# Reading the interface between a minibinder and archaeal Rpo4

The target is Rpo4, a subunit of the archaeal DNA-directed RNA polymerase. The site is a mostly helical surface with both hydrophobic and charged side chains, and the binder is a 71-residue helical miniprotein.

Target sequence: MAKYLTLAEVKDILREENEKRDLNSLQKSALAHAEEFAKLSAEDSRKLVEELMQLDFVDERHAVKIADILPIHPDQVRVLYTKEKIVLPPEDIKKILDIVAKYI

Starting binder: DLKEKLDLIKITLMVFESTATNIEVRIIIAIKNKDKDKLKKLVKRLTKVLNKIDDLEDAAQDVKDELKKEQ

Here is the predicted structure of the unmutated complex.
């Protein structure tokens, strides 16, 4: 069960809201940022989250961050885990990067 | 209504939190590449995003407080 939304999913929600009413300044800014940073469709971003979560060390929170970032380098993966004080072994980082590579 | 307003604030926060994380990743790469100009621009951009997050967190709390008064 999804407890977190990807940036691409949030982008679609904001686009829908923008069709219904004028967004305020912060909401317009948020939509502009989502348009810039969300590289996958909402559908593909969710598929990536689900595939990442097949890895037993990846929870949904980190799967969503990974799907939002689309890392191509080990350091990009490490940054996502540094705040948690988690150090992933290189083989686990490679597993993440291999899955992400399917969506780039 | 207040619940819809809160939901929209939360959605807006999700965007800026994701944006902040993305910029933080880009900052690490700029440091490794020794790209001082990109680093300076990214730090400035991150600061603006963090300020927006603070504003939205305050707005969300105000709405939560109003919801308690109506309950």

Every structure and outcome here is a computer prediction of binding, with nothing measured in a lab. Swaps always refer to the binder, and each variant is built on and compared with the current lead, initially the starting design.

## The binder's loops and first helix

Problem: What does K34R do in a binder loop?

Solution: Predicted affinity stays about the same. Neither lysine nor arginine makes steady contact with the target, so the starting design remains the lead.

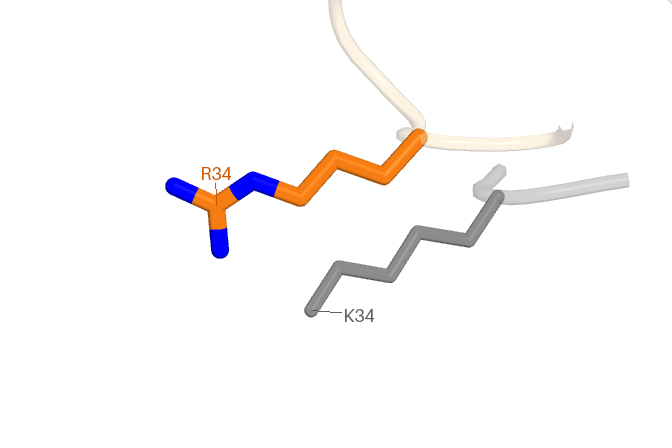
K34R, with no target residue near enough to draw; close-ups show old side chains in gray, new ones in orange and target residues in blue. Only one of the repeated predictions is pictured each time, with dashes for its possible hydrogen bonds; the text goes by what most predictions agree on, which may be fewer bonds.

Problem: How does V15M+N22L+I28G+K32Y fare?

Solution: Computed binding goes down sharply, and the model cannot place the binder reliably. In the lead, Val15 rests on the target's Leu7, Val10, Ala30 and Ala34, Asn22 on its Phe37 and Ile69, and Ile28 on its Val79, while Lys32 pairs with its Asp75. Tyrosine removes that charge pair and glycine can destabilize a helix, but no single swap can be blamed.

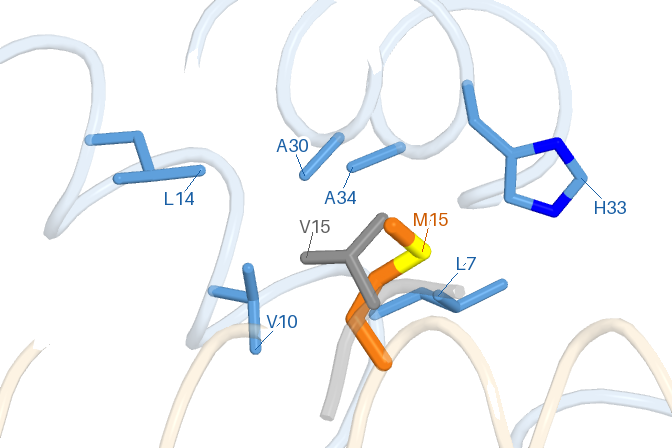
V15M beside the target's Leu7, Val10, Ala30 and Ala34.

Problem: Does D1S, at the binder's N-terminus, matter?

Solution: The predicted effect is neutral. Neither residue has a lasting target contact, and the lead is unchanged.

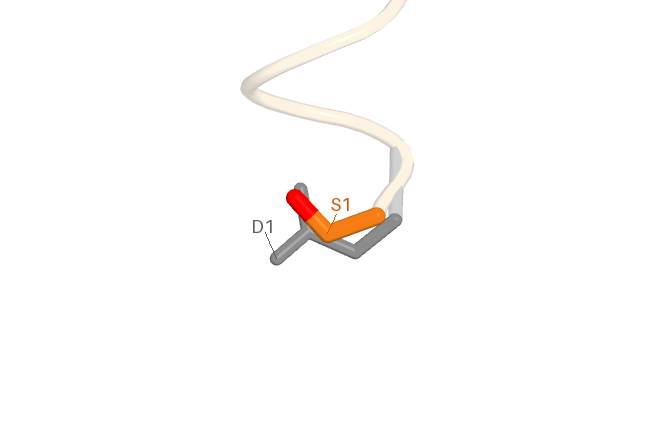
D1S, with no target residue close enough to show.

Problem: What about K5E+D7M+V15A+I28Y?

Solution: This variant is expected to be a stronger binder and becomes the current lead. Binder positions 5 and 7 stay off the target. Ala15 keeps only the target's Ala30 from valine's contacts, while the larger Tyr28 covers its Asp75 as well as Val79. A few contacts elsewhere fade. The smaller alanine may let the helix settle, or the ring may add useful surface; this variant cannot separate them.

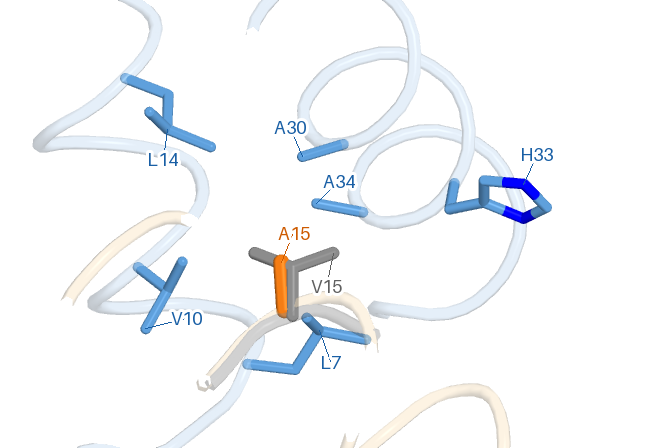
V15A among the target's Leu7, Val10, Ala30 and Ala34.

## Around the target's Leu26 and Gln27

Problem: What happens when K52E reverses a charge on the binder's second helix?

Solution: Computed binding holds steady. Lys52's hydrogen bond to the target's Ser29 goes, but glutamate still leans on its Leu26, suggesting that the bond is dispensable. The lead keeps lysine.

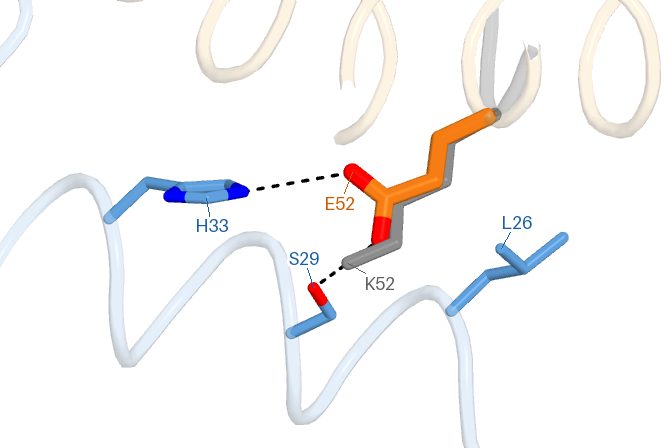
K52E near the target's Leu26, Ser29 and His33.

Problem: Does L8I+A59Q make a difference?

Solution: Predicted affinity hardly moves, and neither swap is kept. Ile8 meets the target's Glu17 and Gln27 just as its isomer leucine does. Gln59 only brushes the target's Leu26, where alanine has no steady contact.

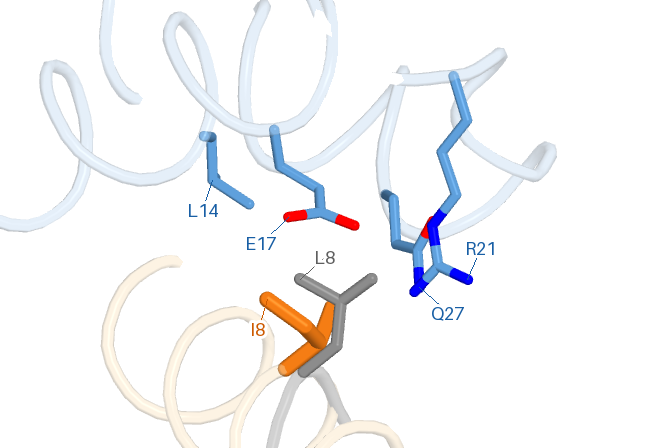
L8I with the target's Leu14, Glu17, Arg21 and Gln27.

## Around the target's Leu7 and Val10

Problem: Where does M14H+A15P+S18A+R45E leave the design?

Solution: The combination is computed to be unfavorable. Replacing Met14, which lies on the target's Leu5 and Val10, His14 hydrogen-bonds to its Asp68 and Leu7 backbone. Pro15 also touches more than alanine does. However, Ala18 cannot make serine's hydrogen bond to the target's Asp68, and Glu45 loses arginine's salt bridge to its Glu36. Those losses, or proline straining the helix, may outweigh the gains.

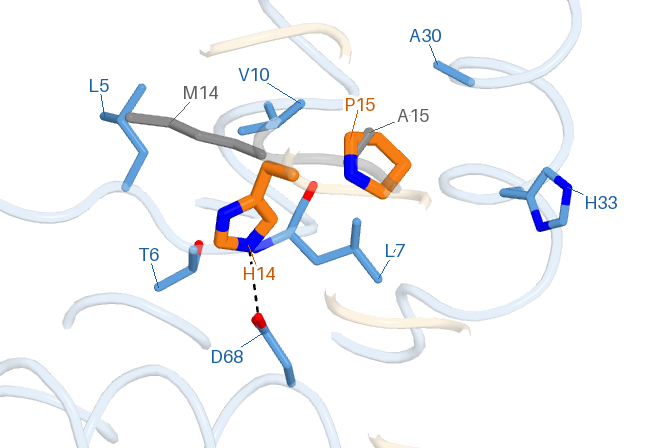
M14H and A15P beside the target's Leu5, Leu7, Val10 and Asp68.

Problem: What comes of L8I+T12E+R26H+I29L?

Solution: Predicted affinity decreases steeply. Glu12 adds a hydrogen bond to the target's Gln27, which threonine merely touches, but Ile8 loses the target's Glu17 and His26 gives up arginine's contact with its Phe37. Position 29 stays marginal. L8I appeared in a neutral variant earlier, so the other swaps are likelier suspects, though the contacts hardly explain so large a drop.

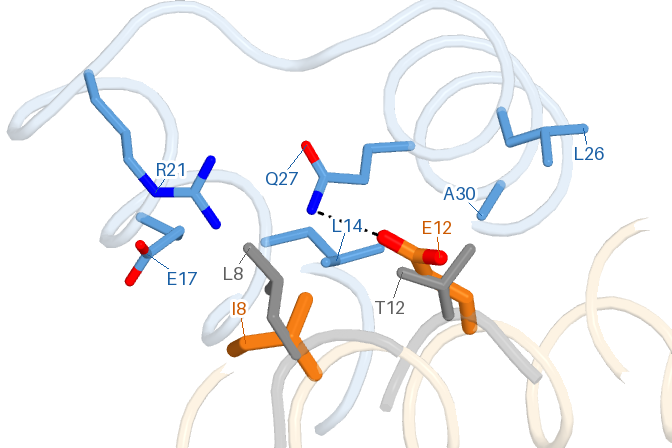
T12E and L8I near the target's Glu17, Gln27 and Ala30.

Problem: How does the target respond to K10F+M14W+S18I+V25I?

Solution: The predicted effect is strongly negative. Phe10, like lysine, stays clear of the target. Trp14 trades the target's Val10 for its Tyr4 and Val64, and Ile25 extends valine's reach to its Ile69 and Leu80. Ile18 puts hydrocarbon against the target's Asp68 where serine offered a hydrogen bond. Binder residues 8, 11 and 12 all lose contacts, so the added bulk may be lifting that end of the helix.

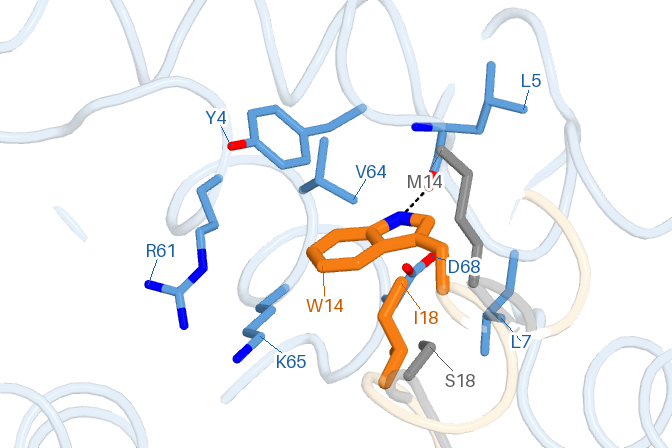
M14W and S18I with the target's Tyr4, Leu5, Leu7, Val64 and Asp68.

## The target's Phe37 and the flanking patches

Problem: What does T19I do by itself?

Solution: Computed binding goes up, and Ile19 joins the current lead. Both side chains sit against the target's His33 and Phe37. Isoleucine keeps threonine's branched shape but replaces the hydroxyl with hydrocarbon, which probably suits these rings better. The binder's Val25 and Arg45 also pick up contacts, while its Ala15 and Lys52 lose some.

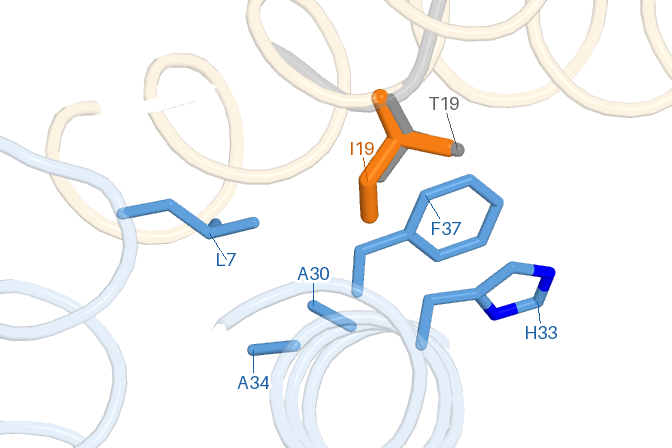
T19I beside the target's Leu7, His33 and Phe37.

Problem: What follows from I11V+E24R+Y28D+K52E?

Solution: This variant is expected to be a weaker binder. Val11 retains isoleucine's contacts with the target's Ile13 and Leu14, and Glu52 stays on its Leu26. Arg24, though, forfeits glutamate's salt bridge to the target's Lys83, and Asp28 replaces the ring that covered its Asp75. Both bring like charges into the same neighborhood, a plausible cause.

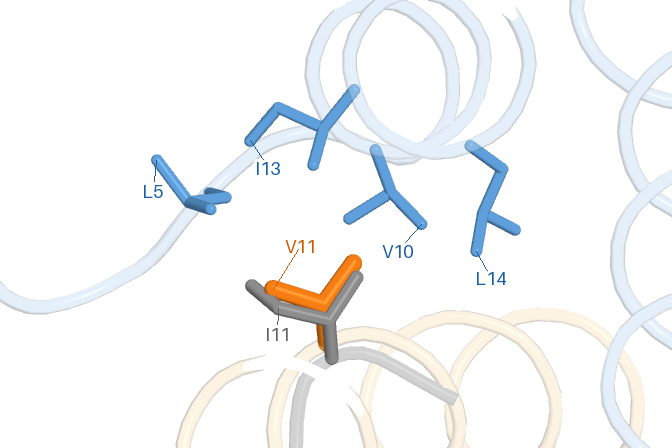
I11V among the target's Leu5, Val10, Ile13 and Leu14.

Problem: What does A59Q do without a companion swap?

Solution: Predicted affinity is essentially unchanged. The longer side chain again just grazes the target's Leu26, apparently too lightly to matter, and the lead keeps alanine.

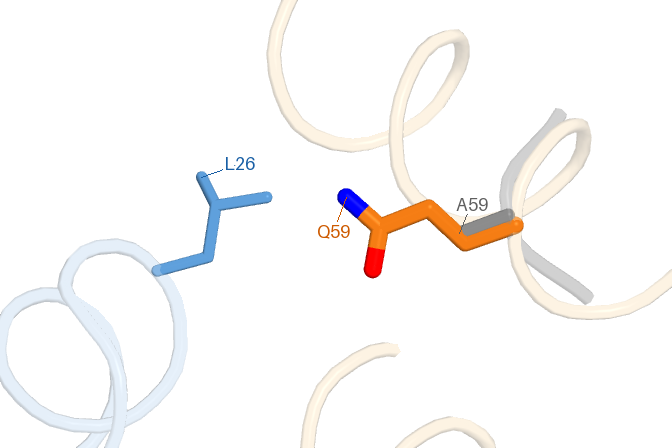
A59Q near the target's Leu26.

Problem: How does A15M+R45P turn out?

Solution: Computed binding goes down a long way. Met15 presses on the target's Leu7, Val10, Ala30 and Ala34, which alanine at most skims. Pro45 abandons arginine's contacts with the target's Glu36 and Phe37, and the binder's Ile19 and Asn22 also leave that ring. Methionine may wedge the surfaces apart, proline may distort the second helix, or both.

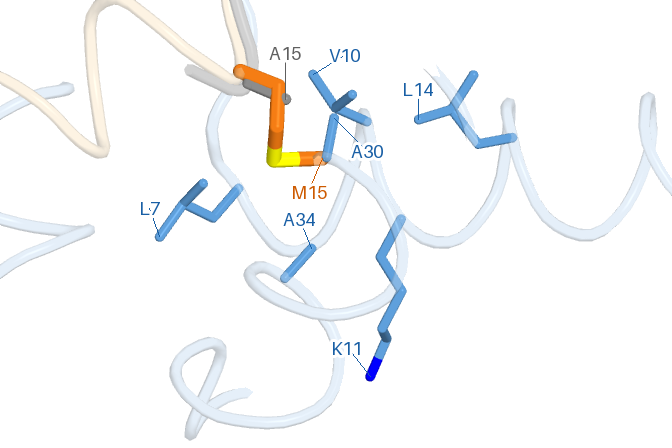
A15M facing the target's Leu7, Val10, Ala30 and Ala34.

Problem: What is the result of L8G+F16I+E24D+R45H?

Solution: The set is computed to be highly unfavorable, and the binder shifts position. Gly8 has no side chain for the target's Glu17 and Gln27. Ile16 meets its Leu26 instead of the Ser29, Ala30 and His33 that phenylalanine covers. Asp24 preserves the salt bridge to the target's Lys83, but His45 loses the one to its Glu36. Removing several supports together probably unseats the helix.

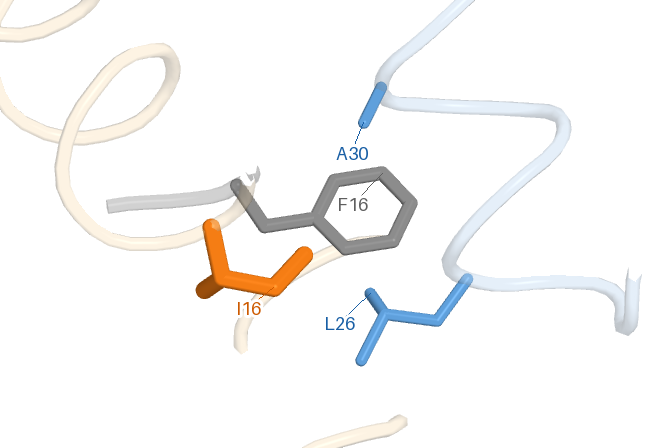
F16I near the target's Leu26 and Ala30, with the old binder overlaid on the new pose.

Problem: Does I11L alter the picture?

Solution: The predicted effect is negligible, so the lead stands. Leu11 keeps the target's Ile13 and exchanges its Leu14 for Val10. This hydrophobic patch seems to accept either isomer.

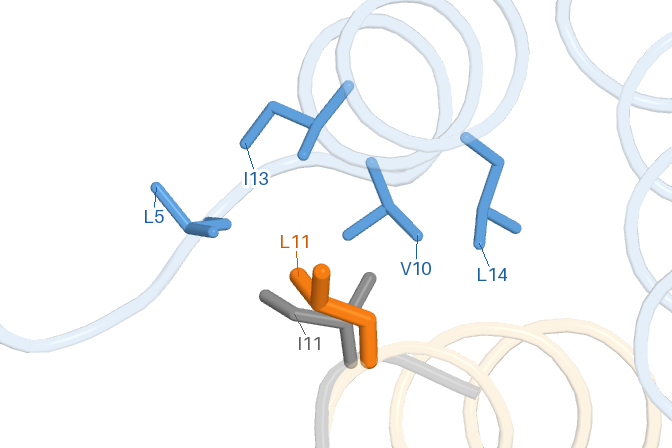
I11L with the target's Val10, Ile13 and Leu14.

## From the target's Glu36 to its Gln76

Problem: What does I19H+N22M bring?

Solution: Computed binding stays level, and neither swap is adopted. His19 keeps the target's His33 but loses its Phe37. Met22 adds the target's Asp68 to the Phe37 and Ile69 that asparagine touches. A loss and a gain may be cancelling, though neither is tested alone.

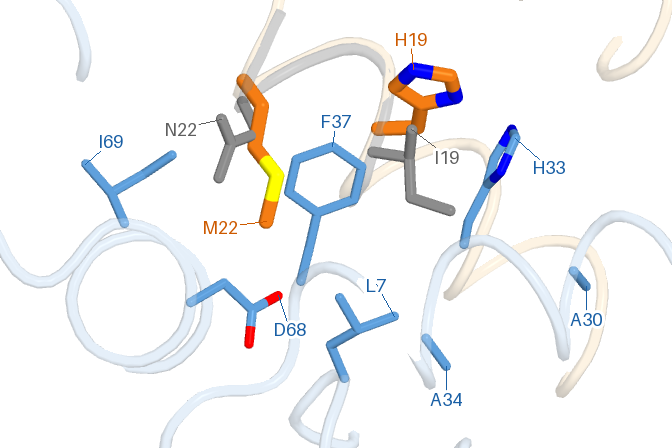
N22M and I19H around the target's His33, Phe37, Asp68 and Ile69.

Problem: How about I29A+R45Q?

Solution: Predicted affinity decreases. Ala29 gives up isoleucine's faint touch on the target's Asp75 and Gln76. Neutral Gln45 loses both the salt bridge to its Glu36 and the contact with its Phe37, a ring that the binder's Ile19 and Arg26 also leave. Losing arginine looks the larger change, but the two effects are not separated.

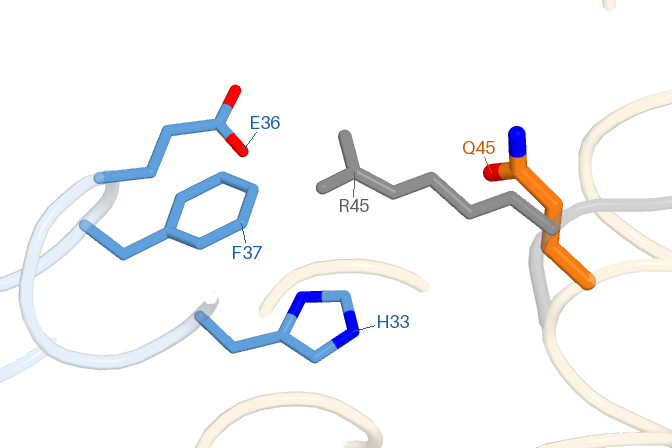
R45Q beside the target's His33, Glu36 and Phe37.

Problem: What does N22I+I29M do?

Solution: The predicted effect is positive, and both swaps enter the lead. Ile22 replaces a polar amide with hydrocarbon against the target's Phe37 and Ile69, and also reaches its Asp68. The longer Met29 lies along the target's His73, Asp75 and Gln76, where isoleucine made only glancing contact. Either swap, or both, could supply the gain.

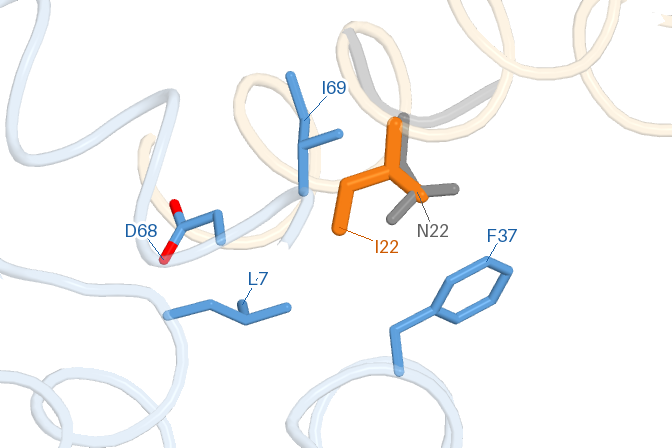
N22I among the target's Leu7, Phe37, Asp68 and Ile69.

## The whole interface

The best design carries K5E+D7M+V15A+T19I+N22I+I28Y+I29M. It is expected to be a much stronger binder than the start, and its interface is modelled with confidence.

Final binder: DLKEELMLIKITLMAFESIATIIEVRIYMAIKNKDKDKLKKLVKRLTKVLNKIDDLEDAAQDVKDELKKEQ

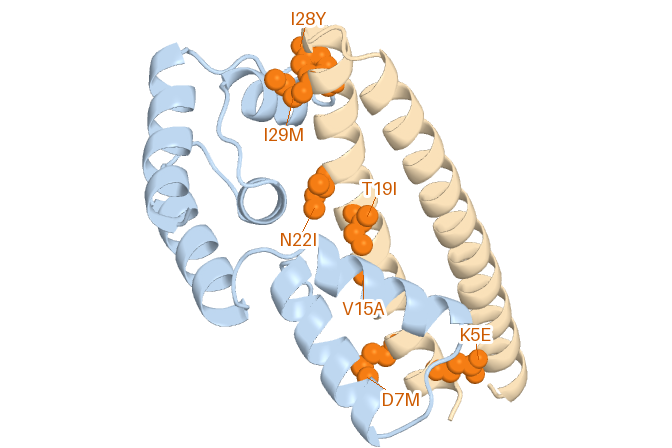
The final complex, with the target pale blue, the binder pale orange and side chains that differ from the start as orange spheres.

The predictions favor a binder helix that lays hydrophobic side chains across the target's Leu7, His33, Phe37 and Ile69. Isoleucine at binder position 19 has the clearest support, having helped alone. Ile22 and Met29 appear in an improved variant together, as do Ala15 and Tyr28 in another. Along the same helix, the favored design keeps Phe16 over the target's Ala30, Val25 against its Val79, Met14 on its Leu5, and leucine or isoleucine at positions 8 and 11.

The modelled polar partners are the binder's Ser18 with the target's Asp68, Glu24 with its Lys83, Lys32 with its Asp75, and Arg45 with its Glu36. Every variant replacing Ser18 or Arg45 is predicted to bind more weakly, although always with other swaps present. The swaps tried at binder positions 1, 34, 52 and 59 matter little by themselves.

With the same caution about grouped swaps, the predictions argue against added bulk at binder positions 14, 15 and 18, proline or glycine within the helices, and like charges near the target's Asp75 and Lys83. They favor side chains that fit their patch, since extra contacts alone often fail to raise computed binding.